The target was a PqqD family protein from unclassified Theionarchaea.

Target sequence: MRIRHVPKIIEREEENCYLLINRRNGQKLVLNESSFFVWKLCDGSTVEEIVKTVVEQFEIDKETAGEQIKNIIESLYQKGFVEKEE

Starting antibody Fv, with VH and VL each numbered sequentially: VH: EVQLVESGGGVVQPGRSLRLSCAASGFKLSGNSSHWVRQAPGKGPEWVAVIRPSGSSTHSADSVKGRFTISRDNSFNTLYLQMNSLGPEDTAVYYCARPGFDLSAFVTVPPLAFWGQGTLVTVSS VL: QSVLTQPPSVSGAPGQRVTISCTGSSSNIGAGNPVHWYQQLPGRAPKLLIFDNSNRLSGVPDRFSGSKSGTSASLAITGLQTEDEAYYYCQSNDSETFRLVFGGGTKVTVL

In silico complex, binder last:
């Protein structure tokens, strides 16, 4: 199962955070830079691939990363920022 | 292992310039915000500047705006602080610092989890 | 000069409890922004201790705890030990610019 961005999402870099705006449903989401890194990976990747990339680049263990990434993806899904394929 | 190592500090006269470097290892600067934070003797830390992960967006404290420029070189994984028109008020230990990787709550301003050991800049006549 | 106000020093005997206040304003802590705490041993860089008001970083003893209320935050150290003698700094951010703002630091002295 792969994760993809829904269409028409505005990404806006703020001074110390990122803002996502879904133009269709009006939802807004403020991401820290870690969550934004995961968000950028959520376009064509599986959860397992995202976890692998994060643990290879950052100081977080696989079990913790897996739990937190699943939570972020679920939040993005519920707010209409990503969709699940297959 | 995440490591940050600052260099380029020293004693300079007022009005002069210095360029500080921060060599990063164990992670990519391009994937993270990177900060300069300074600490004058006997004082608390003072945020100086940030470069965002994209590299095209930088911000600095009002006290250094127009005089200090943060930049980085992704090829050498090195952060810089160009400091011009230095005055005695700029005397401090300068740290490079990085936020921790934190997905726990969509926290908008993550804590600085990683710090270098600092490099001392003394502006003295 | 520091945006966040901390007492310059606090002291306690081994085994006692000390608290360190961090007072901000409606433009930072009072806007609901998180507070982080750093420990700085002599000659060393600051080291993250508590993040997001109350979360201990891995390896930090549970005798350290943090809280936030209104425009202020507090770090408590229970069961004070000689190794806890250090400077402690709070940090938050400006609500409009998200710039980092720090306290002036508190020296904890173990008697």
């Amino acid at each position: 199962m792969r994760i993809r961005h829904v269409p028409k999402i505005i990404e806006r870099e703020e001074e110390n955070c990122y803002l996502l705006i879904n133009r269709r449903n009006g939802q807004k989401l403020v991401l820290n830079e870690s969550s934004f890194f995961v968000w950028k990976l959520c376009d064509g990747s599986t959860v397992e691939e995202i976890v692998k990339t994060v643990v290879e680049q950052f100081e977080i263990d696989k079990e913790t990363a897996g739990e937190q990434i699943k939570n972020i993806i679920e939040s993005l899904y519920q707010k209409g920022f990503v969709e699940k394929e297959e | 292992e995440v490591q940050l190592v600052e260099s380029g500090g020293g004693v300079v006269q007022p009005g002069r310039s210095l360029r500080l470097s921060c060599a990063a290892s164990g992670f990519k600067l391009s994937g993270n915000s990177s900060h300069w934070v300074r600490q004058a003797p006997g004082k608390g830390p003072e945020w100086v500047a940030v470069i965002r992960p994209s590299g095209s967006s930088t911000h600095s404290a009002d006290s250094v705006k127009g005089r200090f420029t943060i930049s980085r070189d992704n090829s050498f994984n090195t952060l810089y602080l160009q400091m011009n028109s230095l005055g005695p008020e700029d005397t401090a230990v300068y740290y490079c610092a990085r936020p921790g990787f934190d997905l726990s709550a969509f926290v908008t301003v993550p804590p600085l989890a990683f710090w270098g050991q600092g490099t001392l800049v003394t502006v003295s006549s | 000069q520091s945006v966040l106000t901390q007492p310059p020093s606090v002291s306690g005997a081994p085994g006692q409890r000390v608290t360190i206040s961090c007072t901000g304003s409606s433009s930072n802590i009072g806007a609901g922004n998180p507070v982080h705490w750093y420990q700085q041993l002599p000659g060393r860089a600051p080291k993250l201790l508590i993040f997001d008001n109350s979360n201990r970083l891995s390896g930090v003893p549970d005798r350290f705890s943090g809280s936030k209320s209104g425009t202020s935050a507090s770090l408590a150290i229970t069961g004070l030990q000689t190794e806890d003698e250090a400077y402690y700094y709070c940090q938050s951010n400006d609500s409009e610019t998200f710039r980092l703002v720090f306290g002036g630091g508190t020296k904890v002295t173990v008697l």

All structures and effects described here were predicted by computation at the binding interface, not measured.

The first mutant carried asparagine in place of VH Phe101 and glutamate in place of VH Phe106, both in CDR-H3. Phe101 had packed against target Ser34, Val54, Phe58 and Ile60, with a backbone hydrogen bond to Glu59, while Phe106 had covered Leu29, Leu31, Ile72 and Ser75. The pair was predicted to be deleterious. No reliable binding pose emerged, perhaps because polar groups now faced two largely hydrophobic patches.

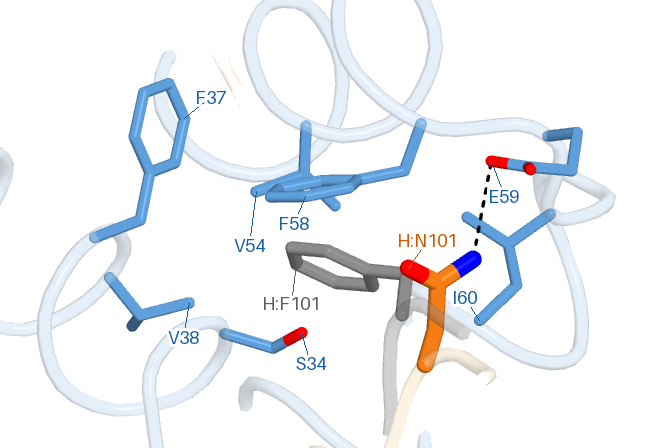
Asparagine in place of VH Phe101 near target Val54, Phe58 and Ile60, with the old side chain gray, the new one orange and target residues blue. Throughout, dashed lines are the polar contacts of just the one model drawn; the text counts only contacts that most of the models share.

Next came tyrosine in place of VH Asp102, whose backbone hydrogen-bonded to target Asn32 and Ser34. This was predicted to be neutral, and the parent sequence stayed. Tyrosine kept both bonds, as main-chain contacts can tolerate very different side chains.

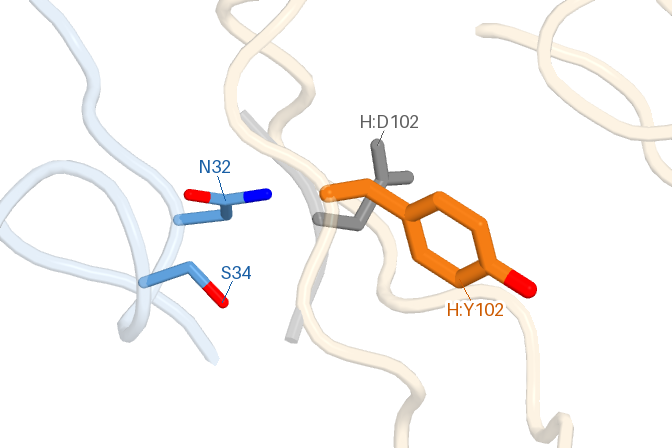
Tyrosine in place of VH Asp102, beside target Asn32 and Ser34.

Aspartate in place of VH Ser33, a CDR-H1 residue hydrogen-bonded to target Glu33, was combined with valine in place of VH Phe101 at the hydrophobic patch. The result was a predicted loss. The complex could not be modelled with confidence. Aspartate might repel Glu33 and valine might leave a cavity, but their effects could not be separated.

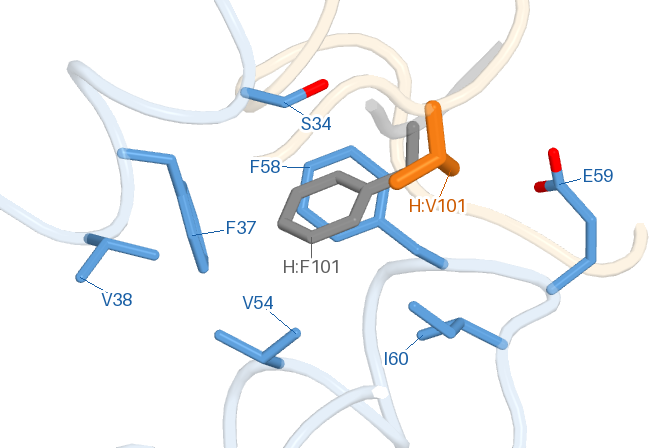
Valine in place of VH Phe101, near target Val54, Phe58 and Ile60.

Another mutant had tyrosine in place of VH Phe101, adding a hydroxyl to the ring that met target Val54 and Phe58, and serine in place of VH Thr108, which only grazed Asn32. It was expected to be a weaker binder. Its pose was uncertain. The patch may have had no room or partner for a hydroxyl, although the serine could also have contributed.

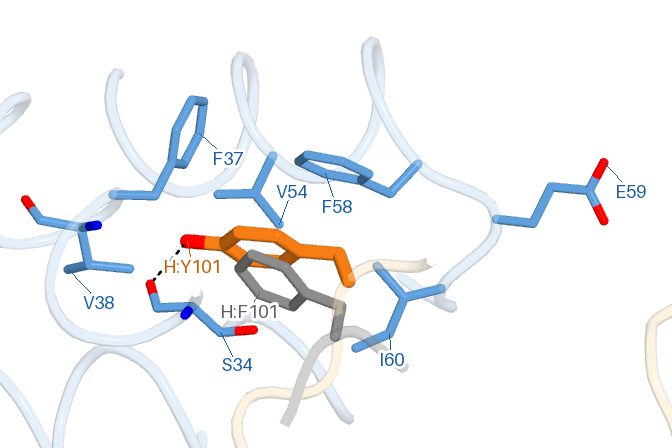
Tyrosine in place of VH Phe101, near target Val54, Phe58 and Ile60.

In CDR-H1, methionine was tried in place of VH Asn32, which had made only marginal contact with target Glu33 and Phe58. This gave a large predicted gain and became the parent sequence. Methionine packed against Phe58, its flexible nonpolar chain probably suiting the aromatic surface better than a short amide.

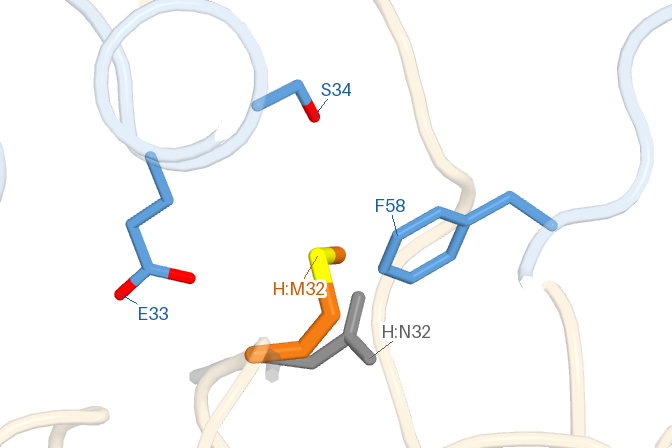
Methionine in place of VH Asn32, with target Glu33, Ser34 and Phe58.

In this parent, VH Phe101 also reached target Phe37, alongside Ser34, Val54, Phe58 and Ile60. Glutamate in place of Phe101 was predicted to be strongly deleterious. No dependable pose was found. Burying a charge among hydrophobic residues is costly, and nearby target Glu59 may have added repulsion.

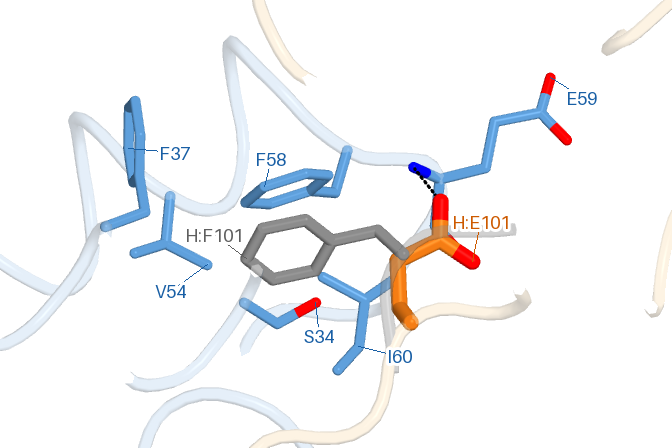
Glutamate in place of VH Phe101, near target Phe37, Phe58 and Glu59.

Glutamine in place of VH Phe101, at the same patch, was then paired with methionine in place of VH Gly31, which lightly brushed target Phe37 and Phe58. A large predicted loss followed. The binding mode was again unresolved. An uncharged amide may also be a poor substitute for the ring, though replacing glycine could have strained CDR-H1.

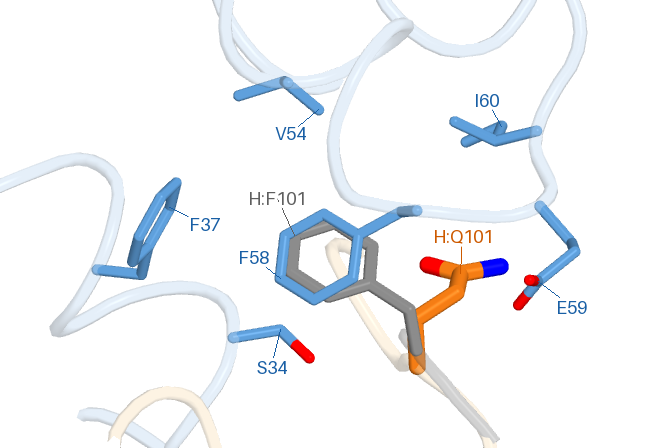
Glutamine in place of VH Phe101, near target Phe37, Val54 and Phe58.

The next mutant combined leucine in place of VH Phe101, still the contact for target Phe37 and its neighbours, with glycine in place of VL Asn93, a CDR-L3 residue at the edge of target Asn16. It was expected to bind more weakly. Leucine kept most of the packing but lost Phe37 and the bond to Glu59, while glycine made no lasting contact. The salt bridge from VH Arg98 to Glu59 also disappeared. Leucine may have filled the patch less well, but the glycine prevented a firm attribution.

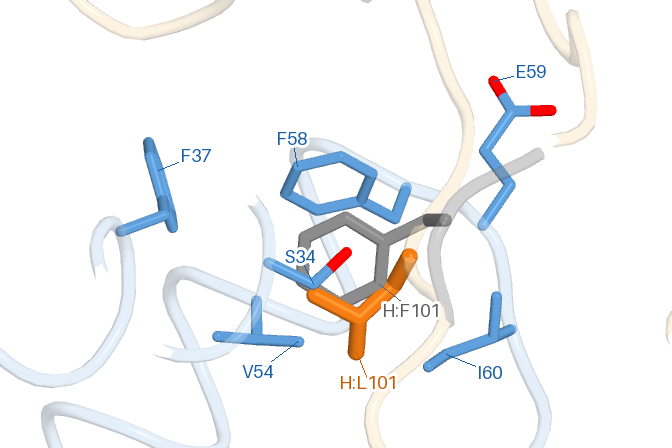
Leucine in place of VH Phe101, near target Phe37, Val54, Phe58 and Ile60.

Serine in place of VH Gly100 altered a residue that just skimmed target Ser34 and Glu59. The predicted effect was neutral, leaving the parent sequence unchanged. Serine touched them just as lightly, so it apparently fitted without adding much.

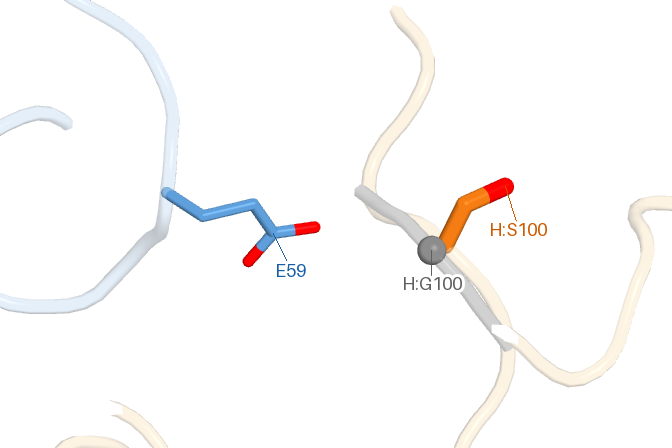
Serine in place of VH Gly100, beside target Glu59.

Two CDR-H3 mutations followed: valine in place of VH Leu103, which packed against target Ser34, Val38, Gln68 and Ile72, and isoleucine in place of VH Phe114, which rested on Glu59. Together they were predicted to be beneficial, and both entered the parent sequence. Val103 packed against Ser34, Ser35 and Gln68, and its backbone hydrogen-bonded to Asn32, Ser35 and Gln68. Ile114 largely withdrew from Glu59, while VH Val2 and Phe27 gained contact with Gln57. The shorter valine may have let the loop settle closer, though neither mutation was tested alone.

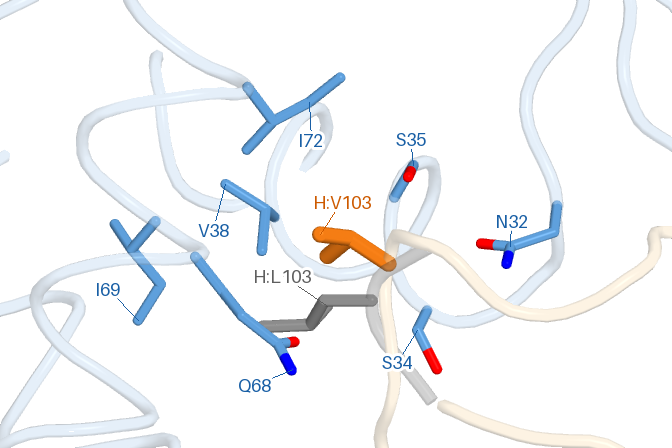
Valine in place of VH Leu103, with target Asn32, Ser34, Ser35 and Gln68.

VH Asp102 now hydrogen-bonded to target Gln68, in addition to its backbone bonds to Asn32 and Ser34. Asparagine in place of Asp102 was predicted to be neutral and was not kept. The Gln68 bond vanished while the backbone bonds survived, again suggesting that the main chain mattered most here.

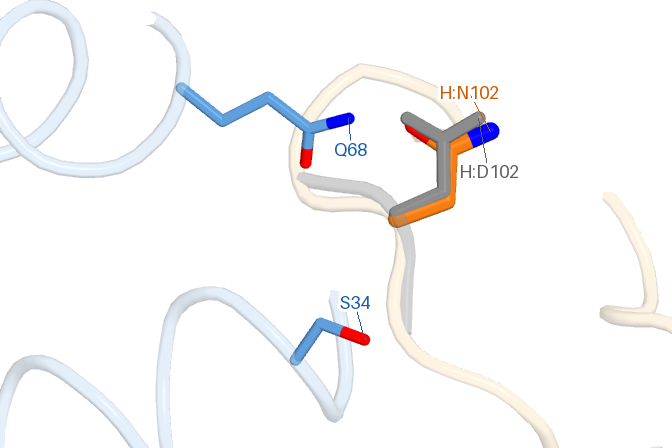
Asparagine in place of VH Asp102, with target Ser34 and Gln68.

Methionine was then tried in place of VH Pro99, which had scarcely contacted target Glu33 and Phe58. This mutant was expected to be a much weaker binder. Methionine did pack against Glu33, but hydrogen bonds from VH Ser57 to Glu13 and from VH Val103 to Ser35 were lost. Proline restricts the backbone and may have been holding CDR-H3 in shape.

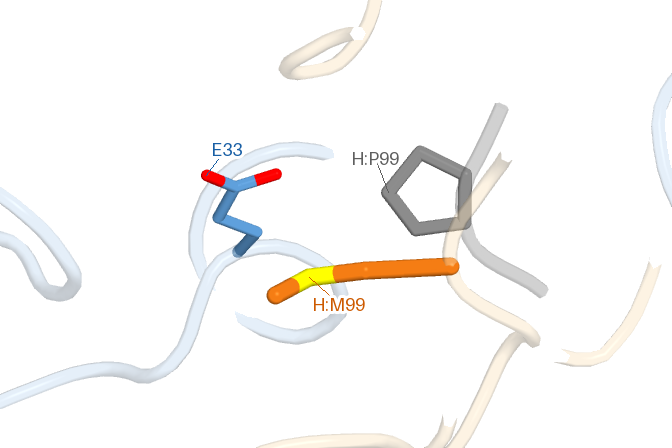
Methionine in place of VH Pro99, beside target Glu33.

Leucine in place of VH Phe101 was next tested alone, in a parent whose ring contacted target Ser34, Val38, Val54, Phe58 and Ile60. It brought a large predicted loss. Leucine missed Val38 and Ile60, and VH Val103 lost its packing on Ser35 and its bond to Gln68. Hydrophobicity alone seemed insufficient, as the patch apparently needed the size and flat shape of phenylalanine.

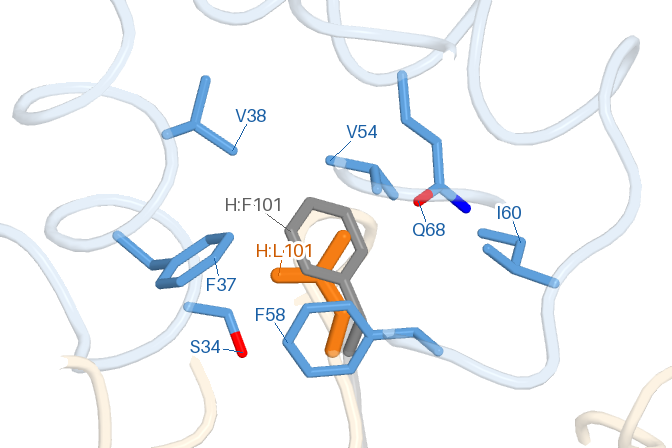
Leucine in place of VH Phe101, near target Val38, Val54, Phe58 and Ile60.

In CDR-H2, one mutant had phenylalanine in place of VH Ser54, by then only loosely touching target Glu13, and threonine in place of VH Ser57, which hydrogen-bonded to Glu13. It was expected to be a stronger binder and became the parent sequence. Phe54 reached target Phe36 and Lys40, whose ring and long aliphatic chain suit an aromatic partner. Thr57 kept the hydrogen bond and added packing on Glu13. Either mutation, or both, could have supplied the gain.

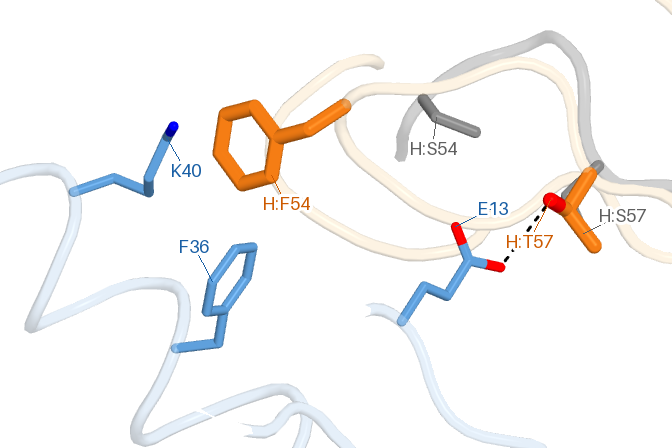
Phenylalanine in place of VH Ser54 and threonine in place of VH Ser57, with target Glu13, Phe36 and Lys40.

Aspartate in place of VH Ala105 changed a residue whose backbone hydrogen-bonded to target Asn32. The mutation was predicted to be strongly deleterious. That bond persisted and VH Phe106 even gained contacts, although VH Val103 lost its bond to Asn32. The contacts did not readily explain so large an effect, but a charge near hydrophobic target Ile72 was one possible cause.

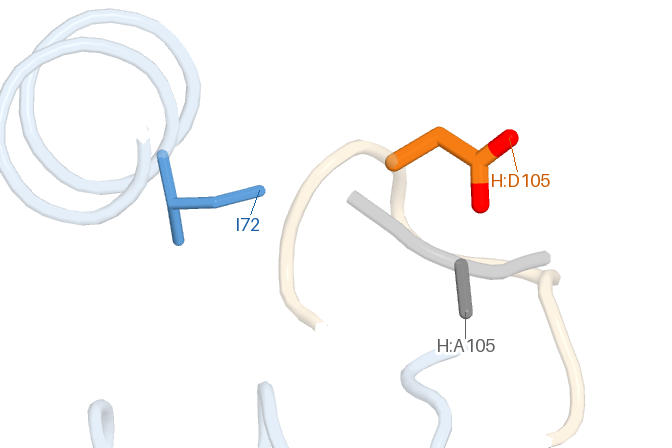
Aspartate in place of VH Ala105 near target Ile72, with the old binder laid onto the new pose.

Leucine in place of VH Met32 was combined with leucine in place of VH Val103. Met32 had packed against target Glu33, Phe37 and Phe58, while Val103 had contacted Ser34, Ser35, Gln68 and Ile72 and made backbone bonds to Asn32 and Gln68. The outcome was a predicted loss. Leu32 gave up Glu33, and Leu103 gained Ile69 but lost the backbone bonds. This fitted the idea that a smaller residue at 103 lets the loop approach, without proving it.

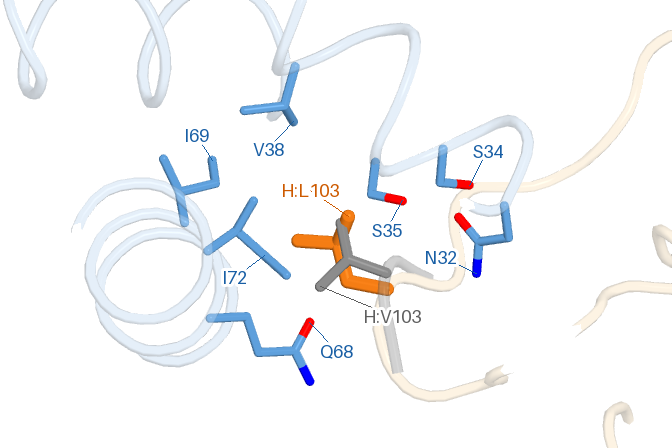
Leucine in place of VH Val103, with target Asn32, Gln68, Ile69 and Ile72.

Aspartate was also tried in place of VH Gly26, a CDR-H1 residue on the fringe of target Gln57. It was predicted to be neutral and was not adopted. The contact remained marginal, probably leaving the charge in solvent.

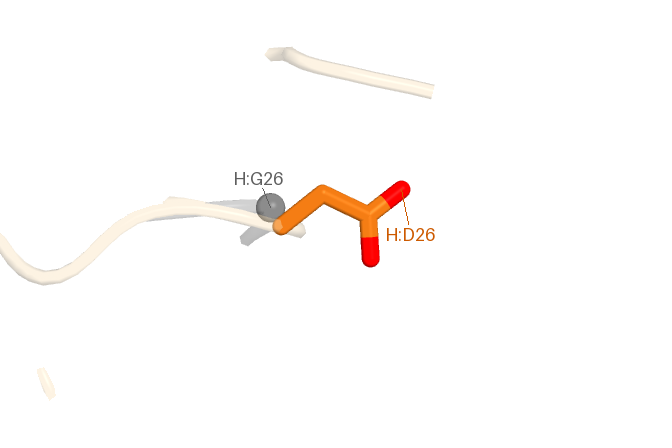
Aspartate in place of VH Gly26, with no target residue close enough to be drawn.

The best design carried the new VH residues Met32, Phe54, Thr57, Val103 and Ile114, with VL unchanged. It had a confidently modelled interface and was expected to be a much stronger binder than the starting antibody.

Final sequence: VH: EVQLVESGGGVVQPGRSLRLSCAASGFKLSGMSSHWVRQAPGKGPEWVAVIRPFGSTTHSADSVKGRFTISRDNSFNTLYLQMNSLGPEDTAVYYCARPGFDVSAFVTVPPLAIWGQGTLVTVSS VL: QSVLTQPPSVSGAPGQRVTISCTGSSSNIGAGNPVHWYQQLPGRAPKLLIFDNSNRLSGVPDRFSGSKSGTSASLAITGLQTEDEAYYYCQSNDSETFRLVFGGGTKVTVL

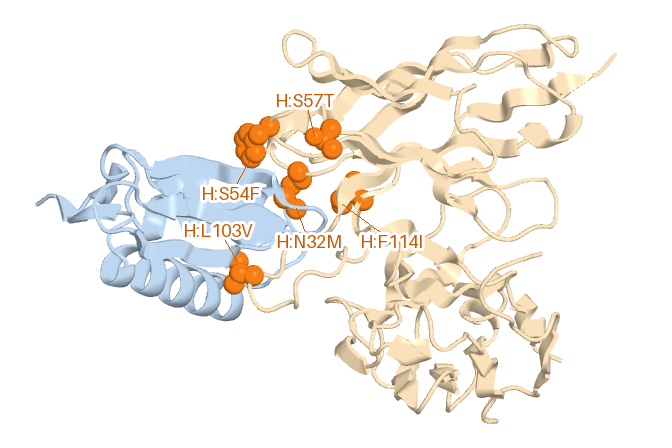
The whole final complex, with the target pale blue, the binder pale orange and side chains that differ from the start as orange spheres.

Overall, the predictions favored hydrophobic packing around target Phe58, supplied by phenylalanine at VH 101, which also covered Val38 and Val54, and by flexible methionine at VH 32. They favored CDR-H3 backbone bonds to target Asn32, Ser34 and Gln68, with a tolerant side-chain position at VH 102 and, on evidence from paired mutations, compact valine at 103. In CDR-H2, they favored an aromatic residue at VH 54 against target Phe36 and Lys40 together with threonine at 57 against Glu13. VH Arg52, salt-bridged to Glu13, and VH Ser33, hydrogen-bonded to Glu33, provided polar anchors, though neither was varied alone. The changes to avoid, by these predictions, were smaller, polar or charged residues at VH 101, aspartate at VH 105, and loss of the proline at VH 99.